# Reading a minibinder's interface with the Spo0A C-terminal domain

The starting design is a 71-residue minibinder that lays two helices against its target, a Eubacteriales protein containing the C-terminal domain of sporulation initiation factor Spo0A. Every structure and binding effect described here is computed rather than measured.

Target sequence: MQLIYETLRSLGLTSKYQGYQQLAEATKIVLENDNLMLNVTKNIYPEVAFRMKVTPQSVERNIRTAIEVCWRQSGPEGFSKIAGCNITRIPTNAEFIDMFAFYIKTHS

Starting design: SRVDRQIRNLIRAIAKSRKFFREAFKVAKDPEDREATIRYNIRLFKDIFKELRELYRQIIRNRRTGVPPDA

On the binder's first helix, Lys19, Phe20 and Glu23 gather around target Phe50, with Phe20 also reaching target Pro46 and Glu47. Binder Ala24 meets target Pro56, and binder Val27 lies along the target loop from Lys53 to Thr55.

On the second helix, Asp33, Ala36 and Thr37 surround target Gln57. Binder Tyr40 hydrogen-bonds to the backbone of target Thr41 and rests against that residue, Tyr45, Pro56 and Gln57. Farther along, binder Arg43 makes polar contacts with target Thr41 and Glu60, binder Leu44 leans on target Thr41 and Lys42, and binder Asp47 hydrogen-bonds to target Asn39.

Each trial makes substitutions in the reference, meaning the best binder so far, and is judged against it.

## 1. Glutamate 23 to tyrosine

Introduced into this binder, glutamate 23 to tyrosine is a predicted setback for binding. The glutamate lies against target Phe50, where another aromatic ring might seem welcome, but the variant cannot be placed on the target with confidence. The ring may be too bulky, or the lost charge may matter. The starting design remains the reference.

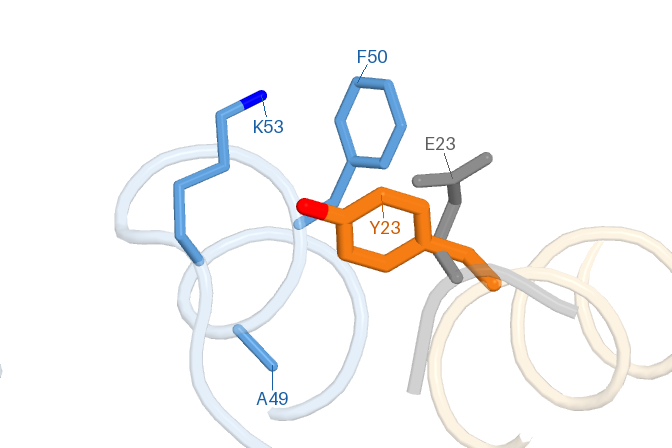
Glutamate 23 to tyrosine, with the old side chain in gray, the new one in orange, and target Ala49, Phe50 and Lys53 in blue. Only one of the repeated predictions is pictured each time, with dashes for its possible hydrogen bonds; only those that persist from model to model count as bonds in the text.

## 2. Arginine 12 to alanine

Once arginine 12 is changed to alanine, the binder is expected to grip the target about as tightly as the reference does. Neither residue keeps up a contact with the target from this spot on the first helix, which probably explains why a long, charged side chain is dispensable. The substitution is not kept.

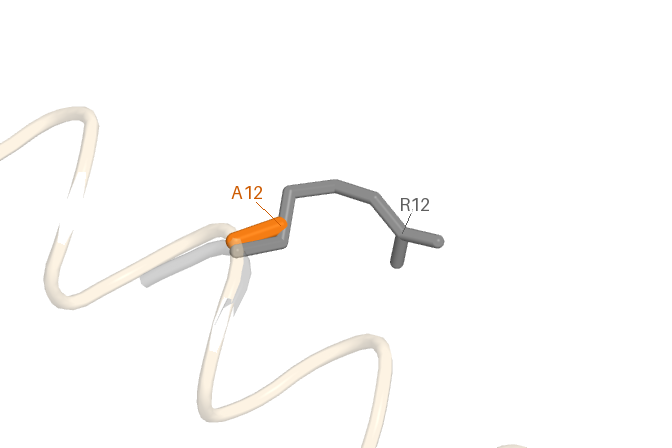
Arginine 12 to alanine, with no target residue close enough to draw.

## 3. Asparagine 41 to tyrosine

Changing asparagine 41 to tyrosine is predicted to leave the binder far better able to bind the target. The asparagine, on the second helix, has no steady partner, whereas the tyrosine reaches target Pro56. Aromatic faces sit well against proline rings, and covering this nonpolar surface plausibly outweighs the hydrogen bond lost between binder Arg43 and target Thr41. This variant becomes the reference.

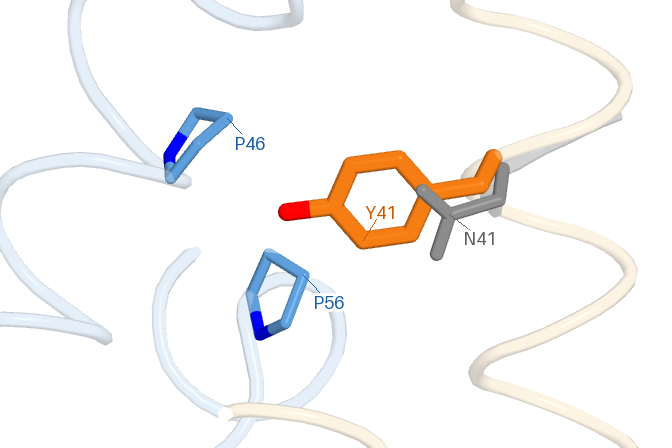
Asparagine 41 to tyrosine, beside target Pro46 and Pro56.

## 4. Arginine 43 to lysine

The arginine 43 to lysine variant looks, as modelled, like neither a better nor a worse binder than the reference. The arginine forms a salt bridge with target Glu60, while the shorter lysine keeps the charge but finds no lasting contact. The bridge seems to contribute little, as is common for ion pairs that compete with water. Arginine stays.

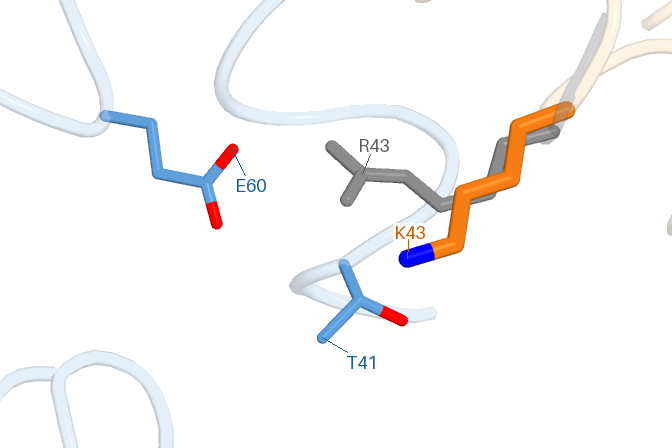
Arginine 43 to lysine, with target Thr41 and Glu60.

## 5. Alanine 36 to serine

Following the substitution of alanine 36 to serine, the binder is predicted to bind as tightly as the reference. Both small side chains rest against target Gln57. The added hydroxyl gains no hydrogen bond to the target, so serine apparently just does the same job. The reference is unchanged.

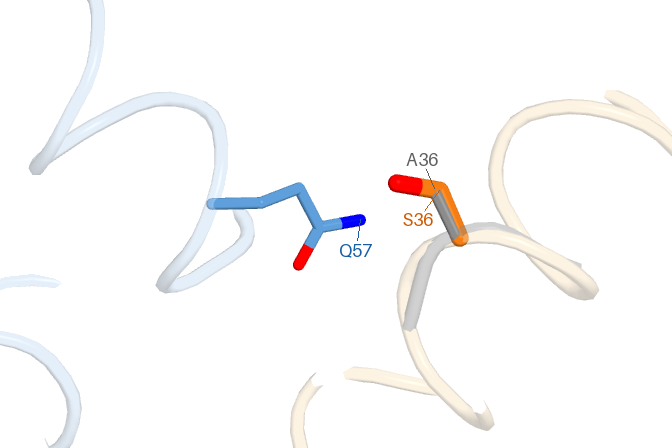
Alanine 36 to serine, next to target Gln57.

## 6. Arginine 43 to methionine

Computed affinity after changing arginine 43 to methionine is essentially unchanged. Methionine trades the salt bridge with target Glu60 for packing against target Thr41, and binder Tyr40 loses touch with target Tyr45. These effects may cancel, or each may be small. Together with the lysine result, this suggests that neither the bridge nor the positive charge is essential. Methionine is not adopted.

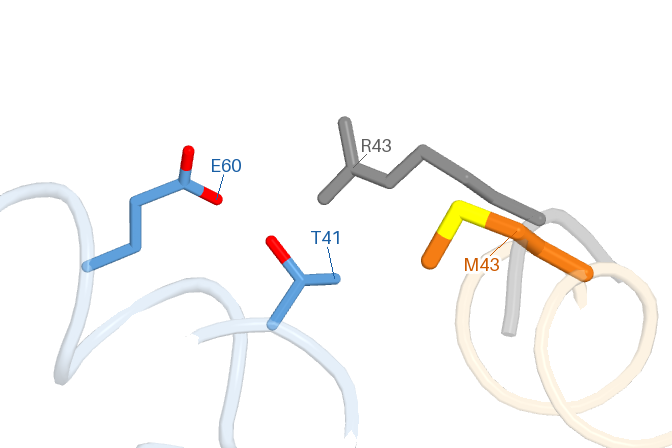
Arginine 43 to methionine, with target Thr41 and Glu60.

## 7. Isoleucine 48 to aspartate

In this binder, isoleucine 48 to aspartate is a predicted improvement for binding. The isoleucine, on the second helix, does not engage the target, but the aspartate forms a salt bridge with target Lys42. Binder Leu44 also regains contact with target Thr41, while binder Tyr40 parts from target Tyr45 and binder Arg43 from target Glu60.

The likely benefit is a complementary charge for a lysine that binder Leu44 already lies against. Salt bridges can differ greatly in value with their surroundings. The new reference carries Tyr41 and Asp48.

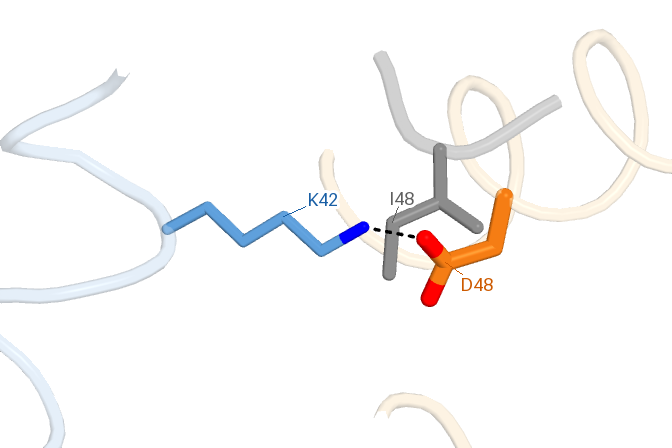
Isoleucine 48 to aspartate, beside target Lys42.

## 8. Tyrosine 41 to isoleucine

Once tyrosine 41 becomes isoleucine, the binder is expected to grip far more loosely than the reference does. The tyrosine covers target Pro56, and with isoleucine no reliable bound arrangement emerges. Being hydrophobic seems insufficient here, perhaps because a short, branched side chain lacks the ring's reach and flat face. Tyrosine is retained.

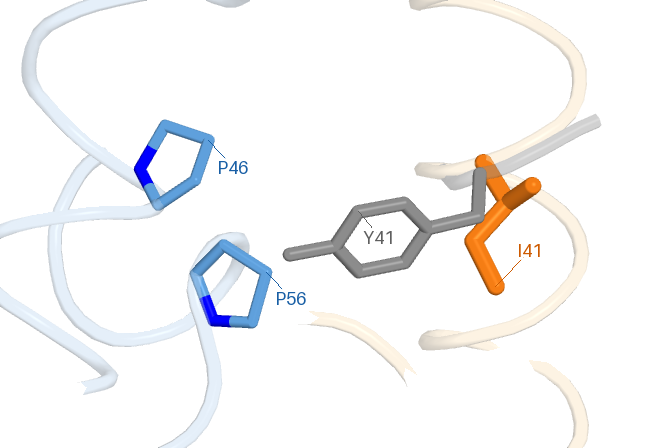
Tyrosine 41 to isoleucine, with target Pro46 and Pro56.

## 9. Phenylalanine 25 to leucine and glutamate 35 to arginine

Together, phenylalanine 25 to leucine and glutamate 35 to arginine are predicted to leave the binder better able to bind. The positions lie on the first and second helices respectively, and neither touches the target steadily before or after. The contacts therefore do not explain the gain. An effect on the binder's own packing or overall charge is possible, but neither substitution can be credited alone. Both pass into the reference.

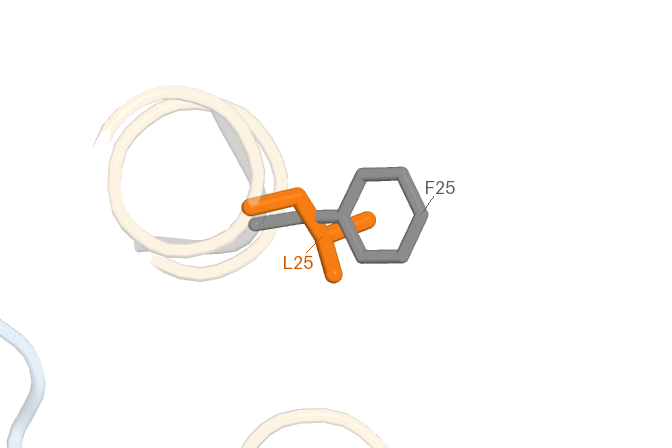
Phenylalanine 25 to leucine, with no target residue near enough to show.

## 10. Phenylalanine 20 to methionine and alanine 24 to glutamate

The variant combining phenylalanine 20 to methionine with alanine 24 to glutamate looks, in prediction, like a far worse binder than the reference. Beforehand, binder Phe20 nestles against target Pro46, Glu47 and Phe50, while binder Ala24 only grazes target Thr55 and Pro56. Afterward, the binder's placement is uncertain.

Losing the ring could cost packing, and a larger, charged residue at position 24 could crowd the interface. This trial cannot separate the two, and both are discarded.

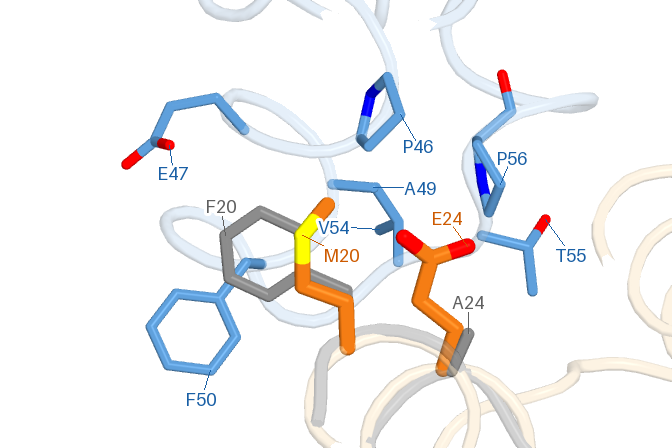
Phenylalanine 20 to methionine and alanine 24 to glutamate, laid onto the earlier design's pose, with target residues including Pro46, Glu47, Phe50, Thr55 and Pro56.

## 11. Tyrosine 41 to valine

Following the change of tyrosine 41 to valine, the binder is predicted to bind much less tightly. Valine fails to hold the contact with target Pro56, and a salt bridge that the reference makes between binder Lys16 and target Glu47 also disappears. As with isoleucine, a branched aliphatic residue seems unable to stand in for the ring, and the effect appears to spread to the other helix. The reference stands.

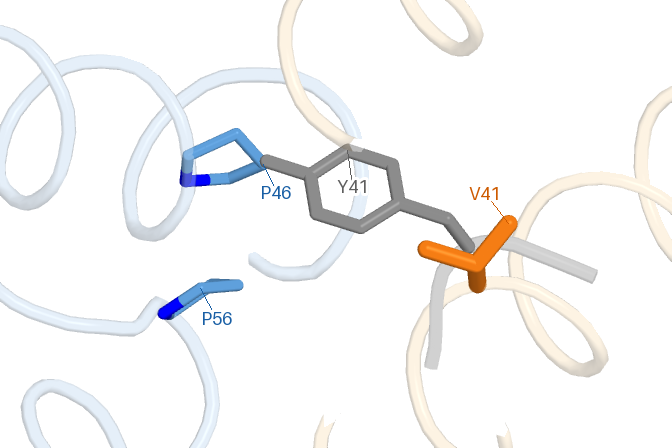
Tyrosine 41 to valine, with target Pro46 and Pro56.

## 12. Aspartate 33 to glutamate and tyrosine 41 to phenylalanine

Predicted affinity after aspartate 33 to glutamate and tyrosine 41 to phenylalanine is about the same. The glutamate keeps the aspartate's backbone hydrogen bond with target Gln57, gives up the other bond to that residue, and instead touches and hydrogen-bonds to target Thr55. Phenylalanine sits on target Pro56 as tyrosine does.

This suggests that the ring at binder position 41 matters more than its hydroxyl, although paired substitutions can mask each other. Neither is carried forward.

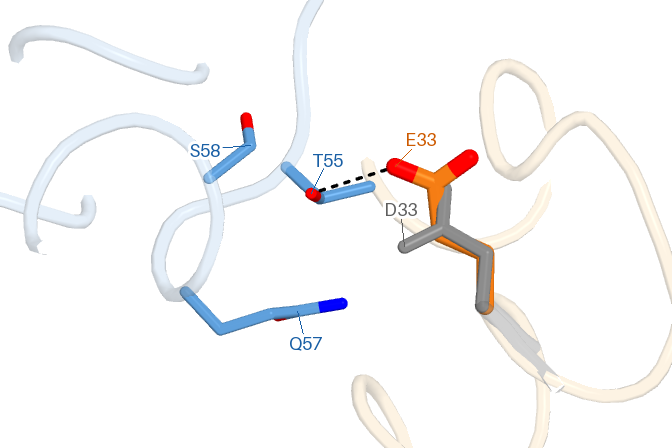
Aspartate 33 to glutamate, near target Thr55, Gln57 and Ser58.

## 13. Tyrosine 40 to isoleucine

Introduced into the reference, tyrosine 40 to isoleucine is a large setback for predicted binding. The tyrosine spans target Thr41, Pro56 and Gln57 and hydrogen-bonds to the backbone of that threonine. The variant yields no trustworthy complex, plausibly because isoleucine offers neither a broad ring nor a polar group to reach the backbone. Tyrosine stays.

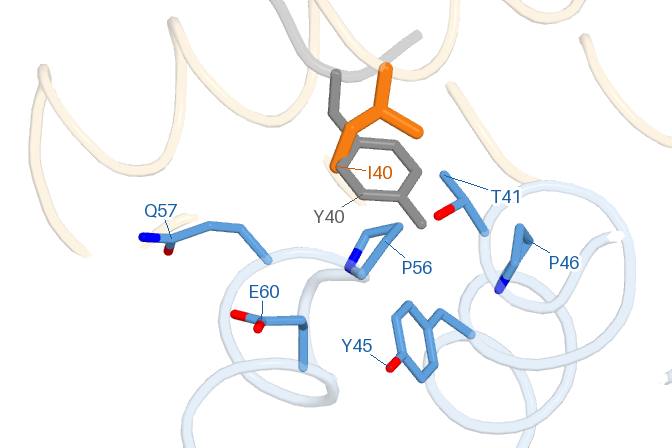
Tyrosine 40 to isoleucine, among target Thr41, Tyr45, Pro46, Pro56, Gln57 and Glu60.

## 14. Aspartate 33 to threonine and tyrosine 41 to valine

Once aspartate 33 is changed to threonine and tyrosine 41 to valine, the modelled grip is far looser than that of the reference. Threonine merely brushes target Thr55 and Gln57, without the aspartate's hydrogen bonds, and valine again loses target Pro56. Binder Arg43 recovers its bridge to target Glu60, while binder Lys16 loses its bridge to target Glu47.

Valine alone produces a large loss in trial 11, so the cost of threonine, if any, is unknown. Both substitutions are dropped.

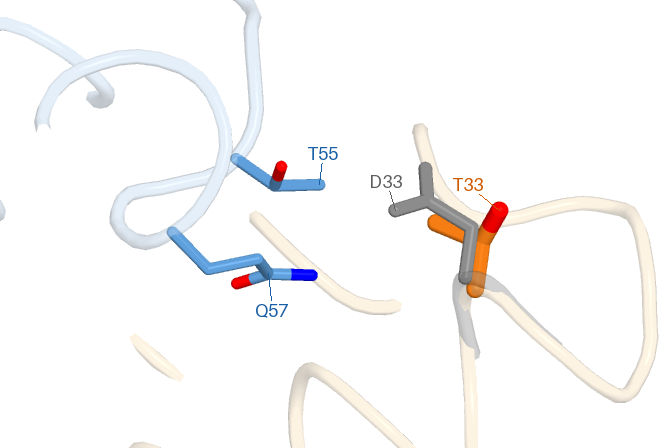
Aspartate 33 to threonine, near target Thr55 and Gln57.

## 15. Alanine 36 to threonine

Changing alanine 36 to threonine is expected to leave the binder about as able to bind as before. Like alanine and serine, threonine lies against target Gln57. The position seems to have room for a small branch or hydroxyl without rewarding either, and the reference keeps alanine.

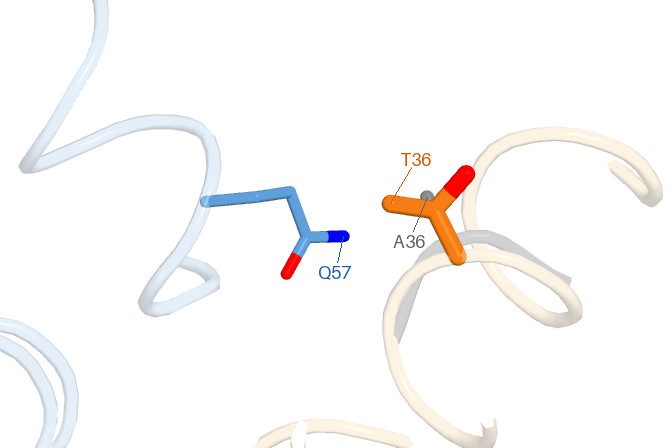
Alanine 36 to threonine, next to target Gln57.

## 16. Tyrosine 40 to tryptophan

The tyrosine 40 to tryptophan variant looks, by computation, neither better nor worse than the reference. Tryptophan preserves the hydrogen bond to the backbone of target Thr41 and the packing on target Thr41, Pro56 and Gln57, and it extends to target Tyr45 and Glu60.

The wider footprint brings no evident gain. Set beside the isoleucine result, this points to a need for an aromatic hydrogen-bond donor, which tyrosine already supplies. The reference does not change.

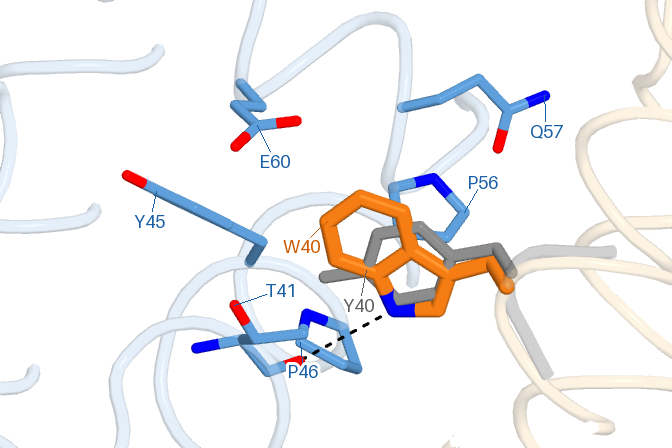
Tyrosine 40 to tryptophan, among target Thr41, Tyr45, Pro46, Pro56, Gln57 and Glu60.

## 17. Aspartate 70 to glycine

Following aspartate 70 to glycine, the binder is predicted to bind about as tightly as the reference. This loop position near the binder's C-terminus has no stable contact with the target in either form, so its charge and flexibility probably matter little. Glycine is not kept.

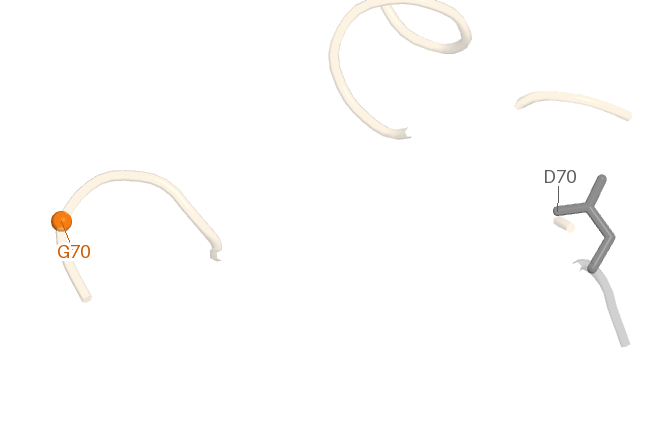
Aspartate 70 to glycine, with the old binder laid onto the new pose and no target residue close enough to draw.

## 18. Phenylalanine 20 to leucine

Modelled affinity after phenylalanine 20 to leucine is roughly unchanged. Leucine still meets target Pro46 and Phe50 but no longer target Glu47, and binder Lys19 slips off target Phe50. An aromatic ring thus appears optional at binder position 20. That casts some suspicion on the glutamate in trial 10, though methionine is never tested alone. Phenylalanine remains.

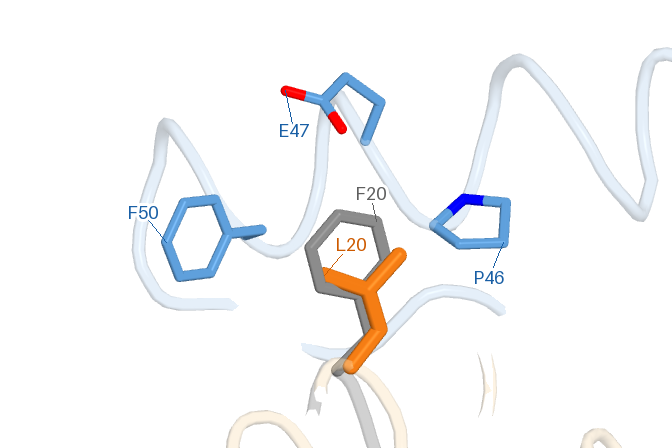
Phenylalanine 20 to leucine, with target Pro46, Glu47 and Phe50.

## The final design and what this target wants

The best design in the series is the reference from trial 9, carrying phenylalanine 25 to leucine, glutamate 35 to arginine, asparagine 41 to tyrosine and isoleucine 48 to aspartate. It is predicted to bind far better than the starting design, and its interface is modelled with confidence.

Final design: SRVDRQIRNLIRAIAKSRKFFREALKVAKDPEDRRATIRYYIRLFKDDFKELRELYRQIIRNRRTGVPPDA

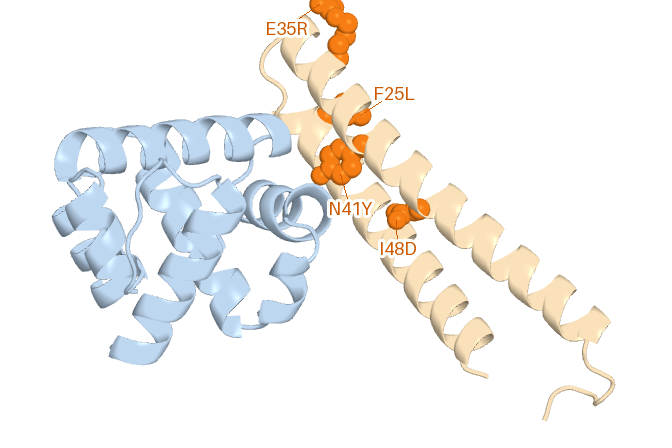
The whole final complex, with the target in pale blue, the binder in pale orange and the side chains that differ from the start as orange spheres.

Above all, the predictions favor neighboring aromatic residues at binder positions 40 and 41, around target Pro56. Position 40 suits tyrosine or tryptophan, which can also hydrogen-bond to the backbone of target Thr41. Position 41 suits tyrosine and probably phenylalanine. Aspartate at binder position 48, facing target Lys42, is favored too, as is the pairing of binder Leu25 and Arg35, for reasons the contacts do not reveal.

Around this center, the predictions accept phenylalanine or leucine at binder position 20, against target Pro46 and Phe50. Beside target Gln57, they accept a small residue at binder position 36 and aspartate, or probably glutamate, at 33. Binder positions 12, 43 and 70 are indifferent to the substitutions tried. Binder Lys16, Lys19, Val27, Thr37 and Leu44 also contact the target, but their preferences are untested.

The predictions argue against isoleucine or valine at binder position 41, isoleucine at 40, tyrosine at 23, and methionine at 20 combined with glutamate at 24.